# Side-chain edits in a minibinder against Streptococcus pneumoniae SPG_1313

The starting design is a 64-residue helical minibinder that lies against a largely helical surface of the UPF0342 protein SPG_1313 from Streptococcus pneumoniae serotype 19F.

Target sequence: MSNIYDSANELSRGLRGLPEYKAVKAAKDAIAADAEASKIFTEYLAFQEEIQKLAQTGQMPDASFQAKMEGFGKQIQGNSLLSEFFTKQQQLAIYLSDIEKIVFEPVSELLK

Starting design: SSPADQAAHAFYVPVIKNMARAYKKKGMGDPARRFIEMLVDSFVKEFGEEFEEPLRNLVDRLFA

Predicted complex (target, then binder):
Amino acid sequence: MSNIYDSANELSRGLRGLPEYKAVKAAKDAIAADAEASKIFTEYLAFQEEIQKLAQTGQMPDASFQAKMEGFGKQIQGNSLLSEFFTKQQQLAIYLSDIEKIVFEPVSELLK
Amino acid sequence: SSPADQAAHAFYVPVIKNMARAYKKKGMGDPARRFIEMLVDSFVKEFGEEFEEPLRNLVDRLFA
């Protein structure tokens, strides 16, 4: 065993090998190959960044935010490539949460 | 619930997480939580009560 950085790199490589990771990557690649899905996904990413900017300026979302959420929800439901991406991303997120708990348990023990 | 409803739920989760994290960093956790709870209420009303418990549990964890 080498140092902690080698362990982190091994974990990173292991994450890339998970079926859940590969499923998200395949779904992302399928979106990139489809013009309609790509356009919506790009708008979704911009929407996520807009949230960060609102928070940084101390502004709460206005009434248009809820309408945007509903619109994206319907667009995602109506596009199988987008639906697959979000479903697979959620499955991967479960594994990431479990790994995070393991990695940070020693820190959590110090802060009790 | 349908696969389409599950996909909509899966979409809401990362948005709610992003909001919670961003506003908490600015010390605006309380108003952010109230806004997110409104989004959850709207989602549950449209897509069904089976999504209420998972979304409420998520909000509780994010603002714990």

Binder helix 1 supplies most of the interface. Its Phe11 sits among target Tyr44, Met69, Phe72, Gly73, Ile76 and Phe86, while its Val15, Met19 and Tyr23 continue a nonpolar stripe toward the target loop around Met60. Helix 2 covers that loop and reaches target Gln66 and Gln77. All structures and binding effects described here are computed, and none is measured.

Each variant is compared with the parent sequence, the best design up to that point. Edits always refer to binder residues.

## 1. Phe47Tyr

Phe47Tyr is predicted to be helpful and enters the parent sequence. The ring, on helix 2, still rests against target Gln77, and a new hydrogen bond to that residue may explain the gain. Binder Glu46 also forms a salt bridge with target Lys74.

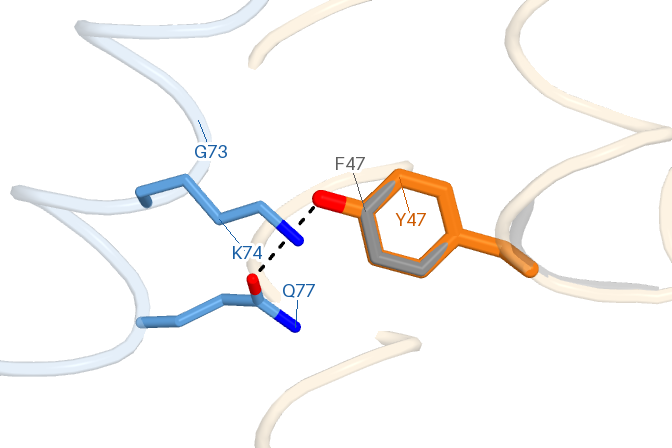
Phe47Tyr, with the old side chain gray, the new one orange, and target Gly73, Lys74 and Gln77 blue. Dashes in these pictures mark polar contacts in a single prediction; the description keeps to bonds found in a majority of the models.

## 2. Asp5Ser/Val15Leu/Tyr23Ile

Asp5Ser/Val15Leu/Tyr23Ile is far less likely to bind, by the model, and is discarded. In the parent's helix 1, Asp5 hydrogen-bonds to target Gln77, Val15 meets target Phe47 and Met69, and Tyr23 lies along the target's Met60 loop. The variant cannot be placed reliably, and no single edit can be blamed.

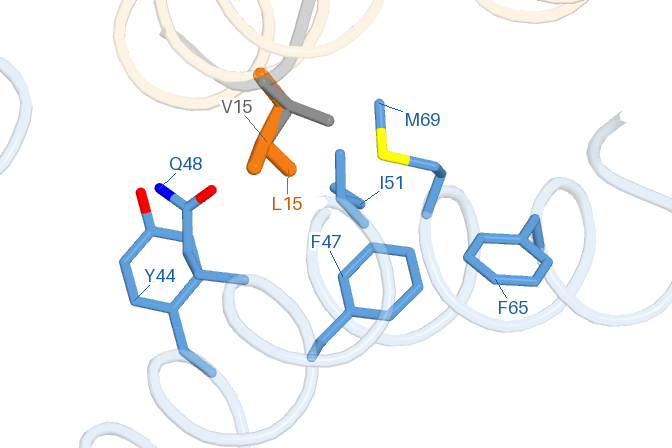
Val15Leu with target Tyr44, Phe47, Gln48, Ile51, Phe65 and Met69.

## 3. Tyr47Lys

Tyr47Lys is predicted to be slightly advantageous and is carried forward. Lysine keeps a hydrogen bond to target Gln77 without the ring's packing, suggesting that a polar partner matters more here than an aromatic surface.

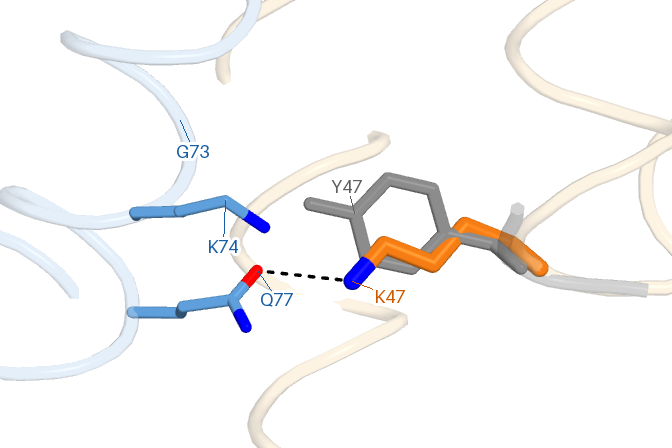
Tyr47Lys beside target Gly73, Lys74 and Gln77.

## 4. Ile16Met/Lys26Gln/Lys47Tyr

Ile16Met/Lys26Gln/Lys47Tyr is predicted to be harmless but no improvement, so the parent sequence stands. Binder position 16 makes no lasting target contact with either side chain. Gln26 retains target Ala55 but loses target Gln56, while Tyr47 hydrogen-bonds to target Lys74 and Gln77. Small effects may cancel.

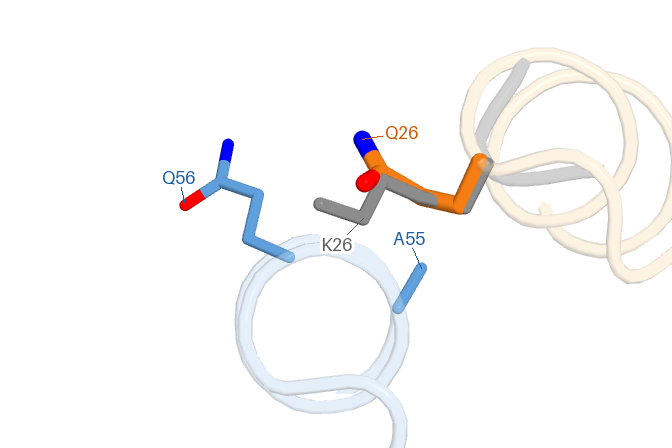
Lys26Gln beside target Ala55 and Gln56.

## 5. His9Phe

His9Phe leaves predicted binding essentially unchanged and is not adopted. This helix 1 position trades a hydrogen bond to target Gln90 for packing against the same residue, apparently an even exchange.

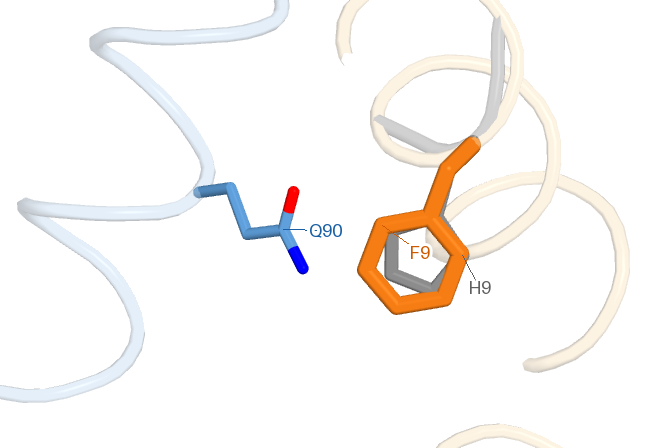
His9Phe next to target Gln90.

## 6. Ser42Glu

Ser42Glu is predicted to be tolerated, without benefit, and is set aside. Serine's hydrogen bonds from helix 2 to target Gln66 and Glu70 disappear, and the new carboxylate lies near the like-charged Glu70. Those bonds therefore seem to contribute little.

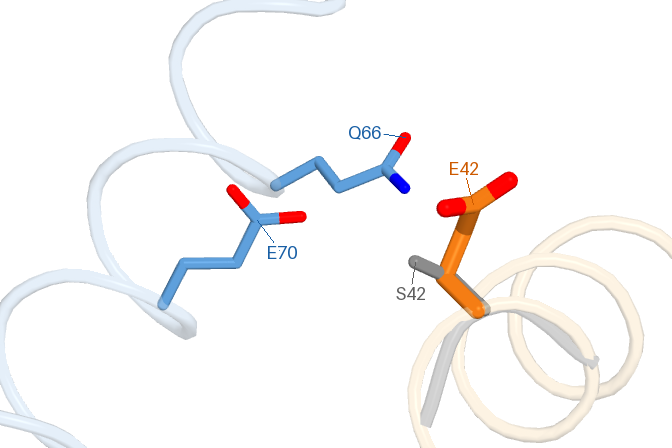
Ser42Glu with target Gln66 and Glu70.

## 7. Phe11Trp/Val15Tyr/Phe35Leu

The Phe11Trp/Val15Tyr/Phe35Leu variant is expected to be a weaker binder and is dropped. Trp11 keeps the same neighbors, Tyr15 extends to target Gln48, Ile51 and Phe65, and Leu35 loses target Phe65. Binder Asn18 also loses its hydrogen bonds to target Gln48. Crowding along helix 1 is plausible, although the edits are not separated.

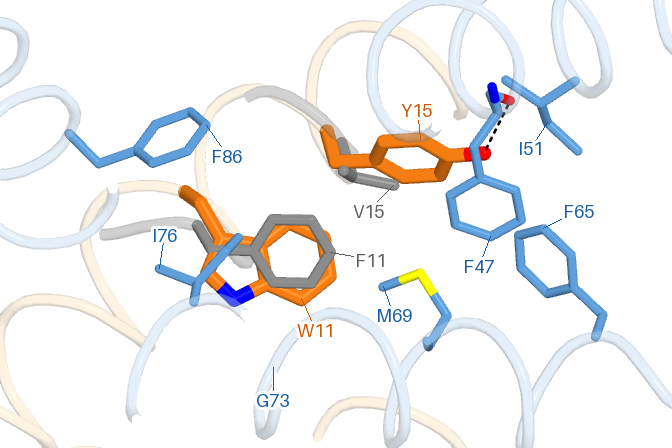
Phe11Trp and Val15Tyr among target Phe47, Ile51, Phe65, Met69, Gly73, Ile76 and Phe86.

## 8. Pro31Glu

With Pro31Glu, the design is about as likely to bind, by the model, and proline stays. Either side chain touches target Met60 from helix 2, so this contact does not appear to require proline's ring.

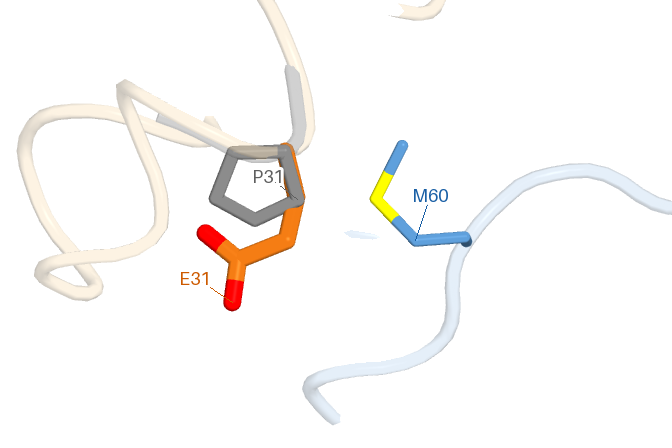
Pro31Glu beside target Met60.

## 9. Val15Ile

Val15Ile is predicted to destabilize the complex and is rejected. Isoleucine keeps target Phe47 and Met69 and adds target Tyr44, Gln48 and Ile51, but binder Pro14 loses target Phe86. Valine may already fill this space, so that even one extra carbon disturbs the seating of the helix.

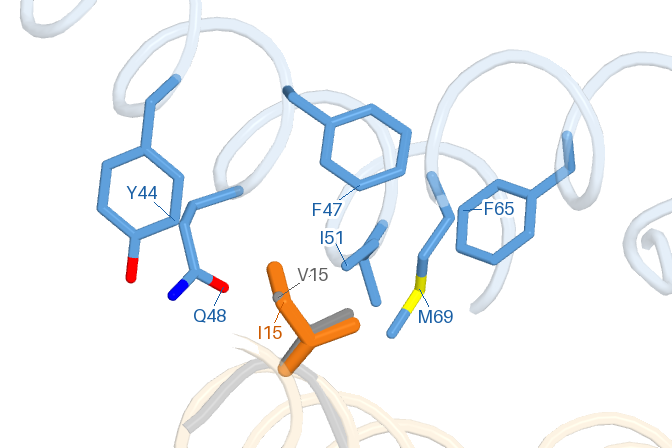
Val15Ile among target Tyr44, Phe47, Gln48, Ile51, Phe65 and Met69.

## 10. Val13Ser

Val13Ser is predicted to be harmful, and valine is retained. Both residues only graze target Gln90, so direct contacts do not explain the result. The effect may be indirect, since binder His9 loses its hydrogen bond to target Gln90 and binder Pro14 its contact with target Phe86.

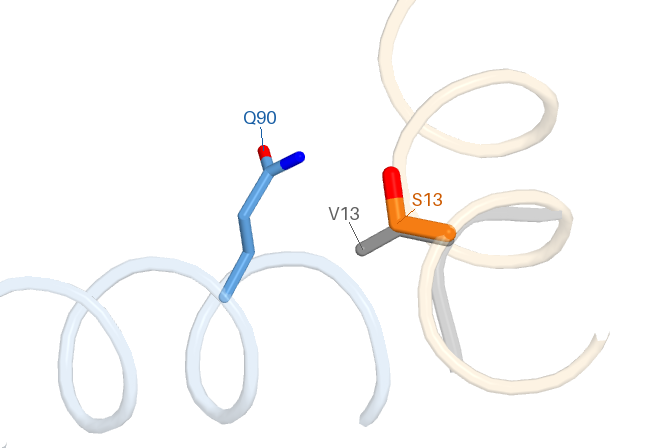
Val13Ser near target Gln90.

## 11. Ser42Tyr

Ser42Tyr is predicted neither to stabilize nor to destabilize the complex and is not kept. Tyrosine lies against target Gln66 and Glu70 but hydrogen-bonds only to the latter. Together with the glutamate variant, this points to a permissive position.

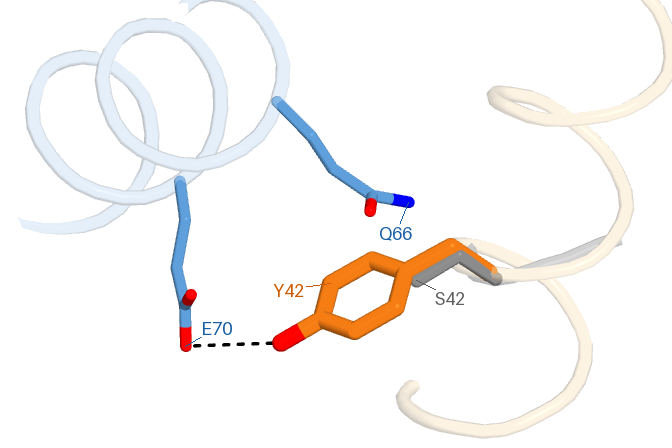
Ser42Tyr with target Gln66 and Glu70.

## 12. Ala7Met/Tyr12Lys/Tyr23Ile

Ala7Met/Tyr12Lys/Tyr23Ile is predicted to be severely damaging and is discarded. In the parent sequence, Ala7 touches target Ser83 and Tyr12 touches target Met69; the variant has no dependable binding geometry. Tyr23Ile is shared with variant 2, which casts suspicion on the loss of that ring without isolating it.

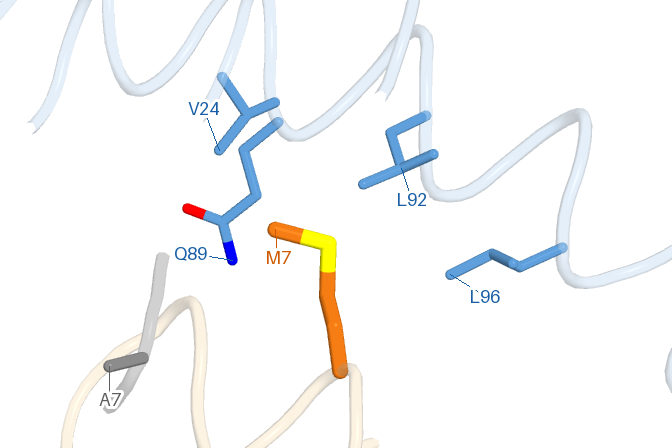
Ala7Met, with the old binder overlaid on the new pose, near target Val24, Gln89, Leu92 and Leu96.

## 13. His9Phe/Pro14Ala/Lys26Gln

His9Phe/Pro14Ala/Lys26Gln is expected to be a stronger binder and becomes the parent sequence. Phe9 rests on target Gln90, and Gln26 contacts target Ala55 and Gln56 without lysine's hydrogen bond to the Gln56 backbone. Ala14 only brushes the target, including Phe86, against which proline packed. Because the other edits appeared in neutral variants, Pro14Ala is the likeliest contributor, although this variant cannot establish that.

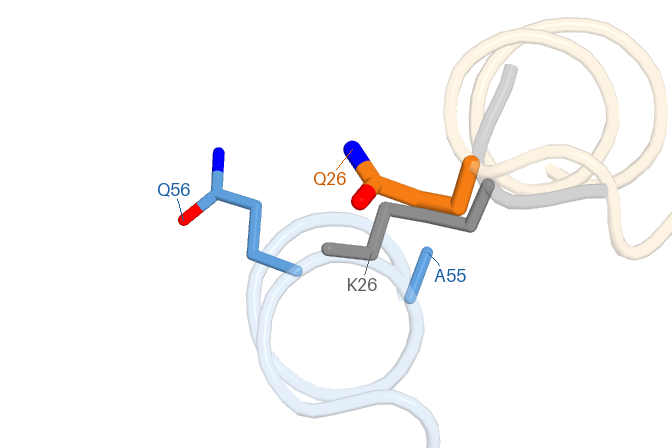
Lys26Gln with target Ala55 and Gln56.

## 14. Val13Tyr/Asn18Ser/Phe35Tyr

Val13Tyr/Asn18Ser/Phe35Tyr is predicted to be tolerated but brings no gain, leaving the parent sequence unchanged. Tyr13 settles against target Gln90, Ser18 keeps a hydrogen bond to target Gln48 but not Gln52, and Tyr35 preserves phenylalanine's contacts. A new salt bridge between binder Arg21 and target Glu100 may help offset the losses.

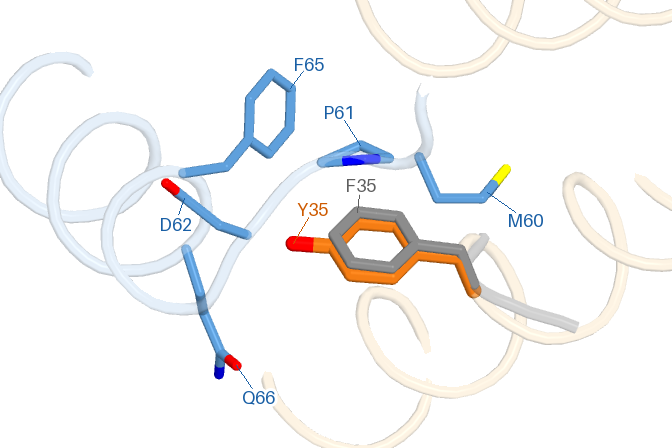
Phe35Tyr with target Met60, Pro61, Asp62, Phe65 and Gln66.

## 15. Tyr23Phe

Tyr23Phe is predicted to be harmless, though no better, and tyrosine remains. The hydrogen bond to the backbone of target Gln59 is lost, while the ring lies against target Leu54, Ala55, Met60 and Pro61. The ring thus seems to matter more than its hydroxyl.

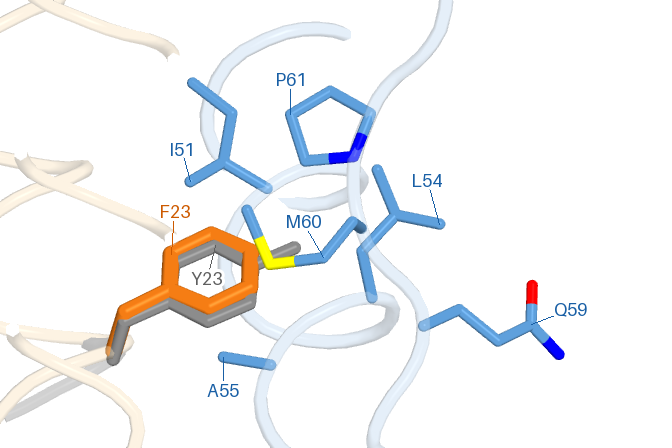
Tyr23Phe among target Ile51, Leu54, Ala55, Gln59, Met60 and Pro61.

## 16. Ala14Pro

The reversion Ala14Pro makes the design less likely to bind, by the model, so alanine stays. Neither residue makes more than glancing target contact here. This isolates a benefit of alanine, probably a more regular helix 1, since proline lacks the amide hydrogen needed for helical hydrogen bonding.

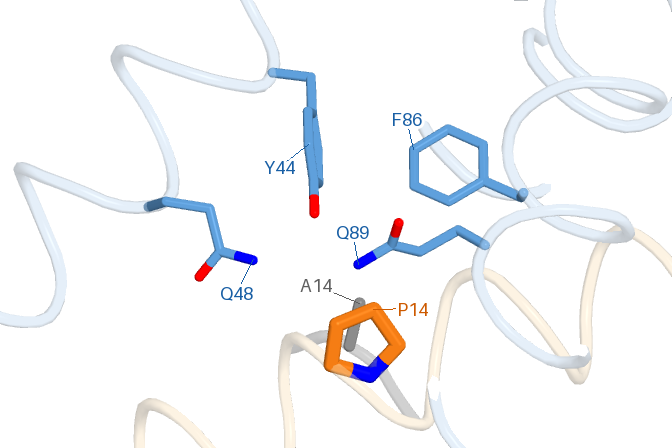
Ala14Pro near target Tyr44, Gln48, Phe86 and Gln89.

## 17. Phe11Trp

On its own, Phe11Trp is predicted to be damaging and is rejected. Tryptophan adds contact with target Phe47 and a hydrogen bond to the backbone of target Met69. However, binder Phe35 loses target Met60, and binder Ser42 its bond to target Gln66. The larger ring may overfill the pocket and shift helix 2.

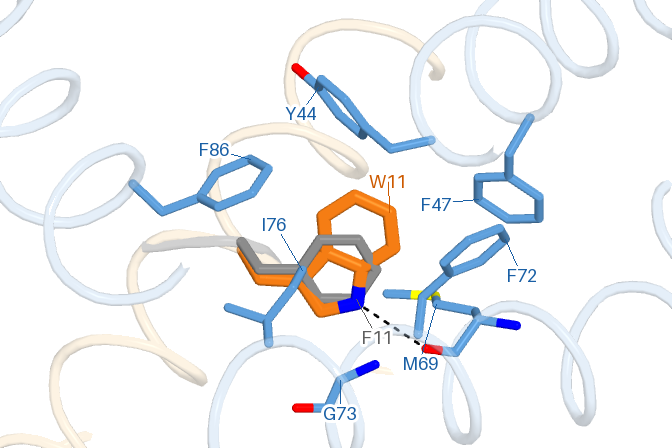
Phe11Trp among target Tyr44, Phe47, Met69, Phe72, Gly73, Ile76 and Phe86.

## 18. Ala14Pro/Tyr23Phe/Gln26Lys

Ala14Pro/Tyr23Phe/Gln26Lys is predicted to destabilize the complex and is not adopted. Pro14 packs against target Phe86, Phe23 lacks the bond to target Gln59, and Lys26 touches target Ala55 but not Gln56. Proline is the probable cause, given its effect alone.

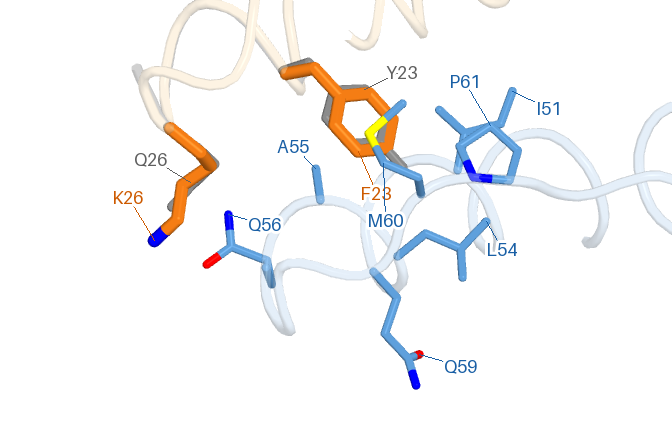
Tyr23Phe and Gln26Lys with target Ile51, Leu54, Ala55, Gln56, Gln59, Met60 and Pro61.

## Final design and target preferences

The best design is variant 13, which carries His9Phe/Pro14Ala/Lys26Gln/Phe47Lys relative to the start. It is expected to be a much stronger binder than the starting design, and its interface is modelled with confidence.

Final sequence: SSPADQAAFAFYVAVIKNMARAYKKQGMGDPARRFIEMLVDSFVKEKGEEFEEPLRNLVDRLFA

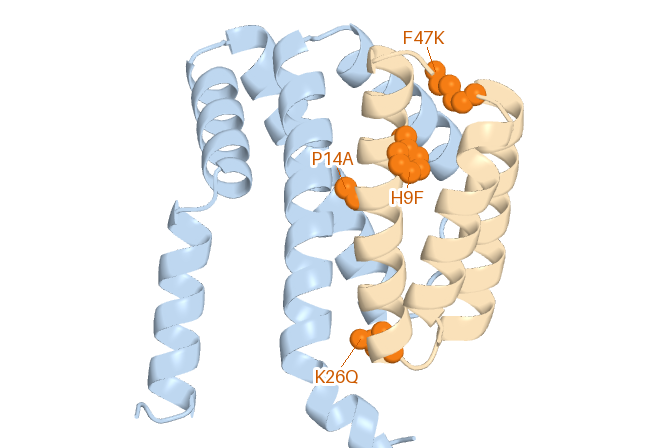
The final complex, with the target pale blue, the binder pale orange, and side chains that differ from the start as orange spheres.

The predictions favor a regular helix 1 bearing closely fitted nonpolar side chains: phenylalanine at binder position 11 in the pocket around target Phe72, valine at 15 against target Phe47 and Met69, and an aromatic ring at 23 beside the target's Met60 loop. Alanine is preferred to proline at binder position 14, and a hydrogen-bond donor at 47 suits target Gln77. Binder positions 9, 31 and 42 accept quite different side chains.

The predictions disfavor proline at 14, serine at 13 and extra bulk at 11 or 15, even when that bulk adds contacts. Isoleucine at 23 also appears best avoided, although it occurs only alongside other edits.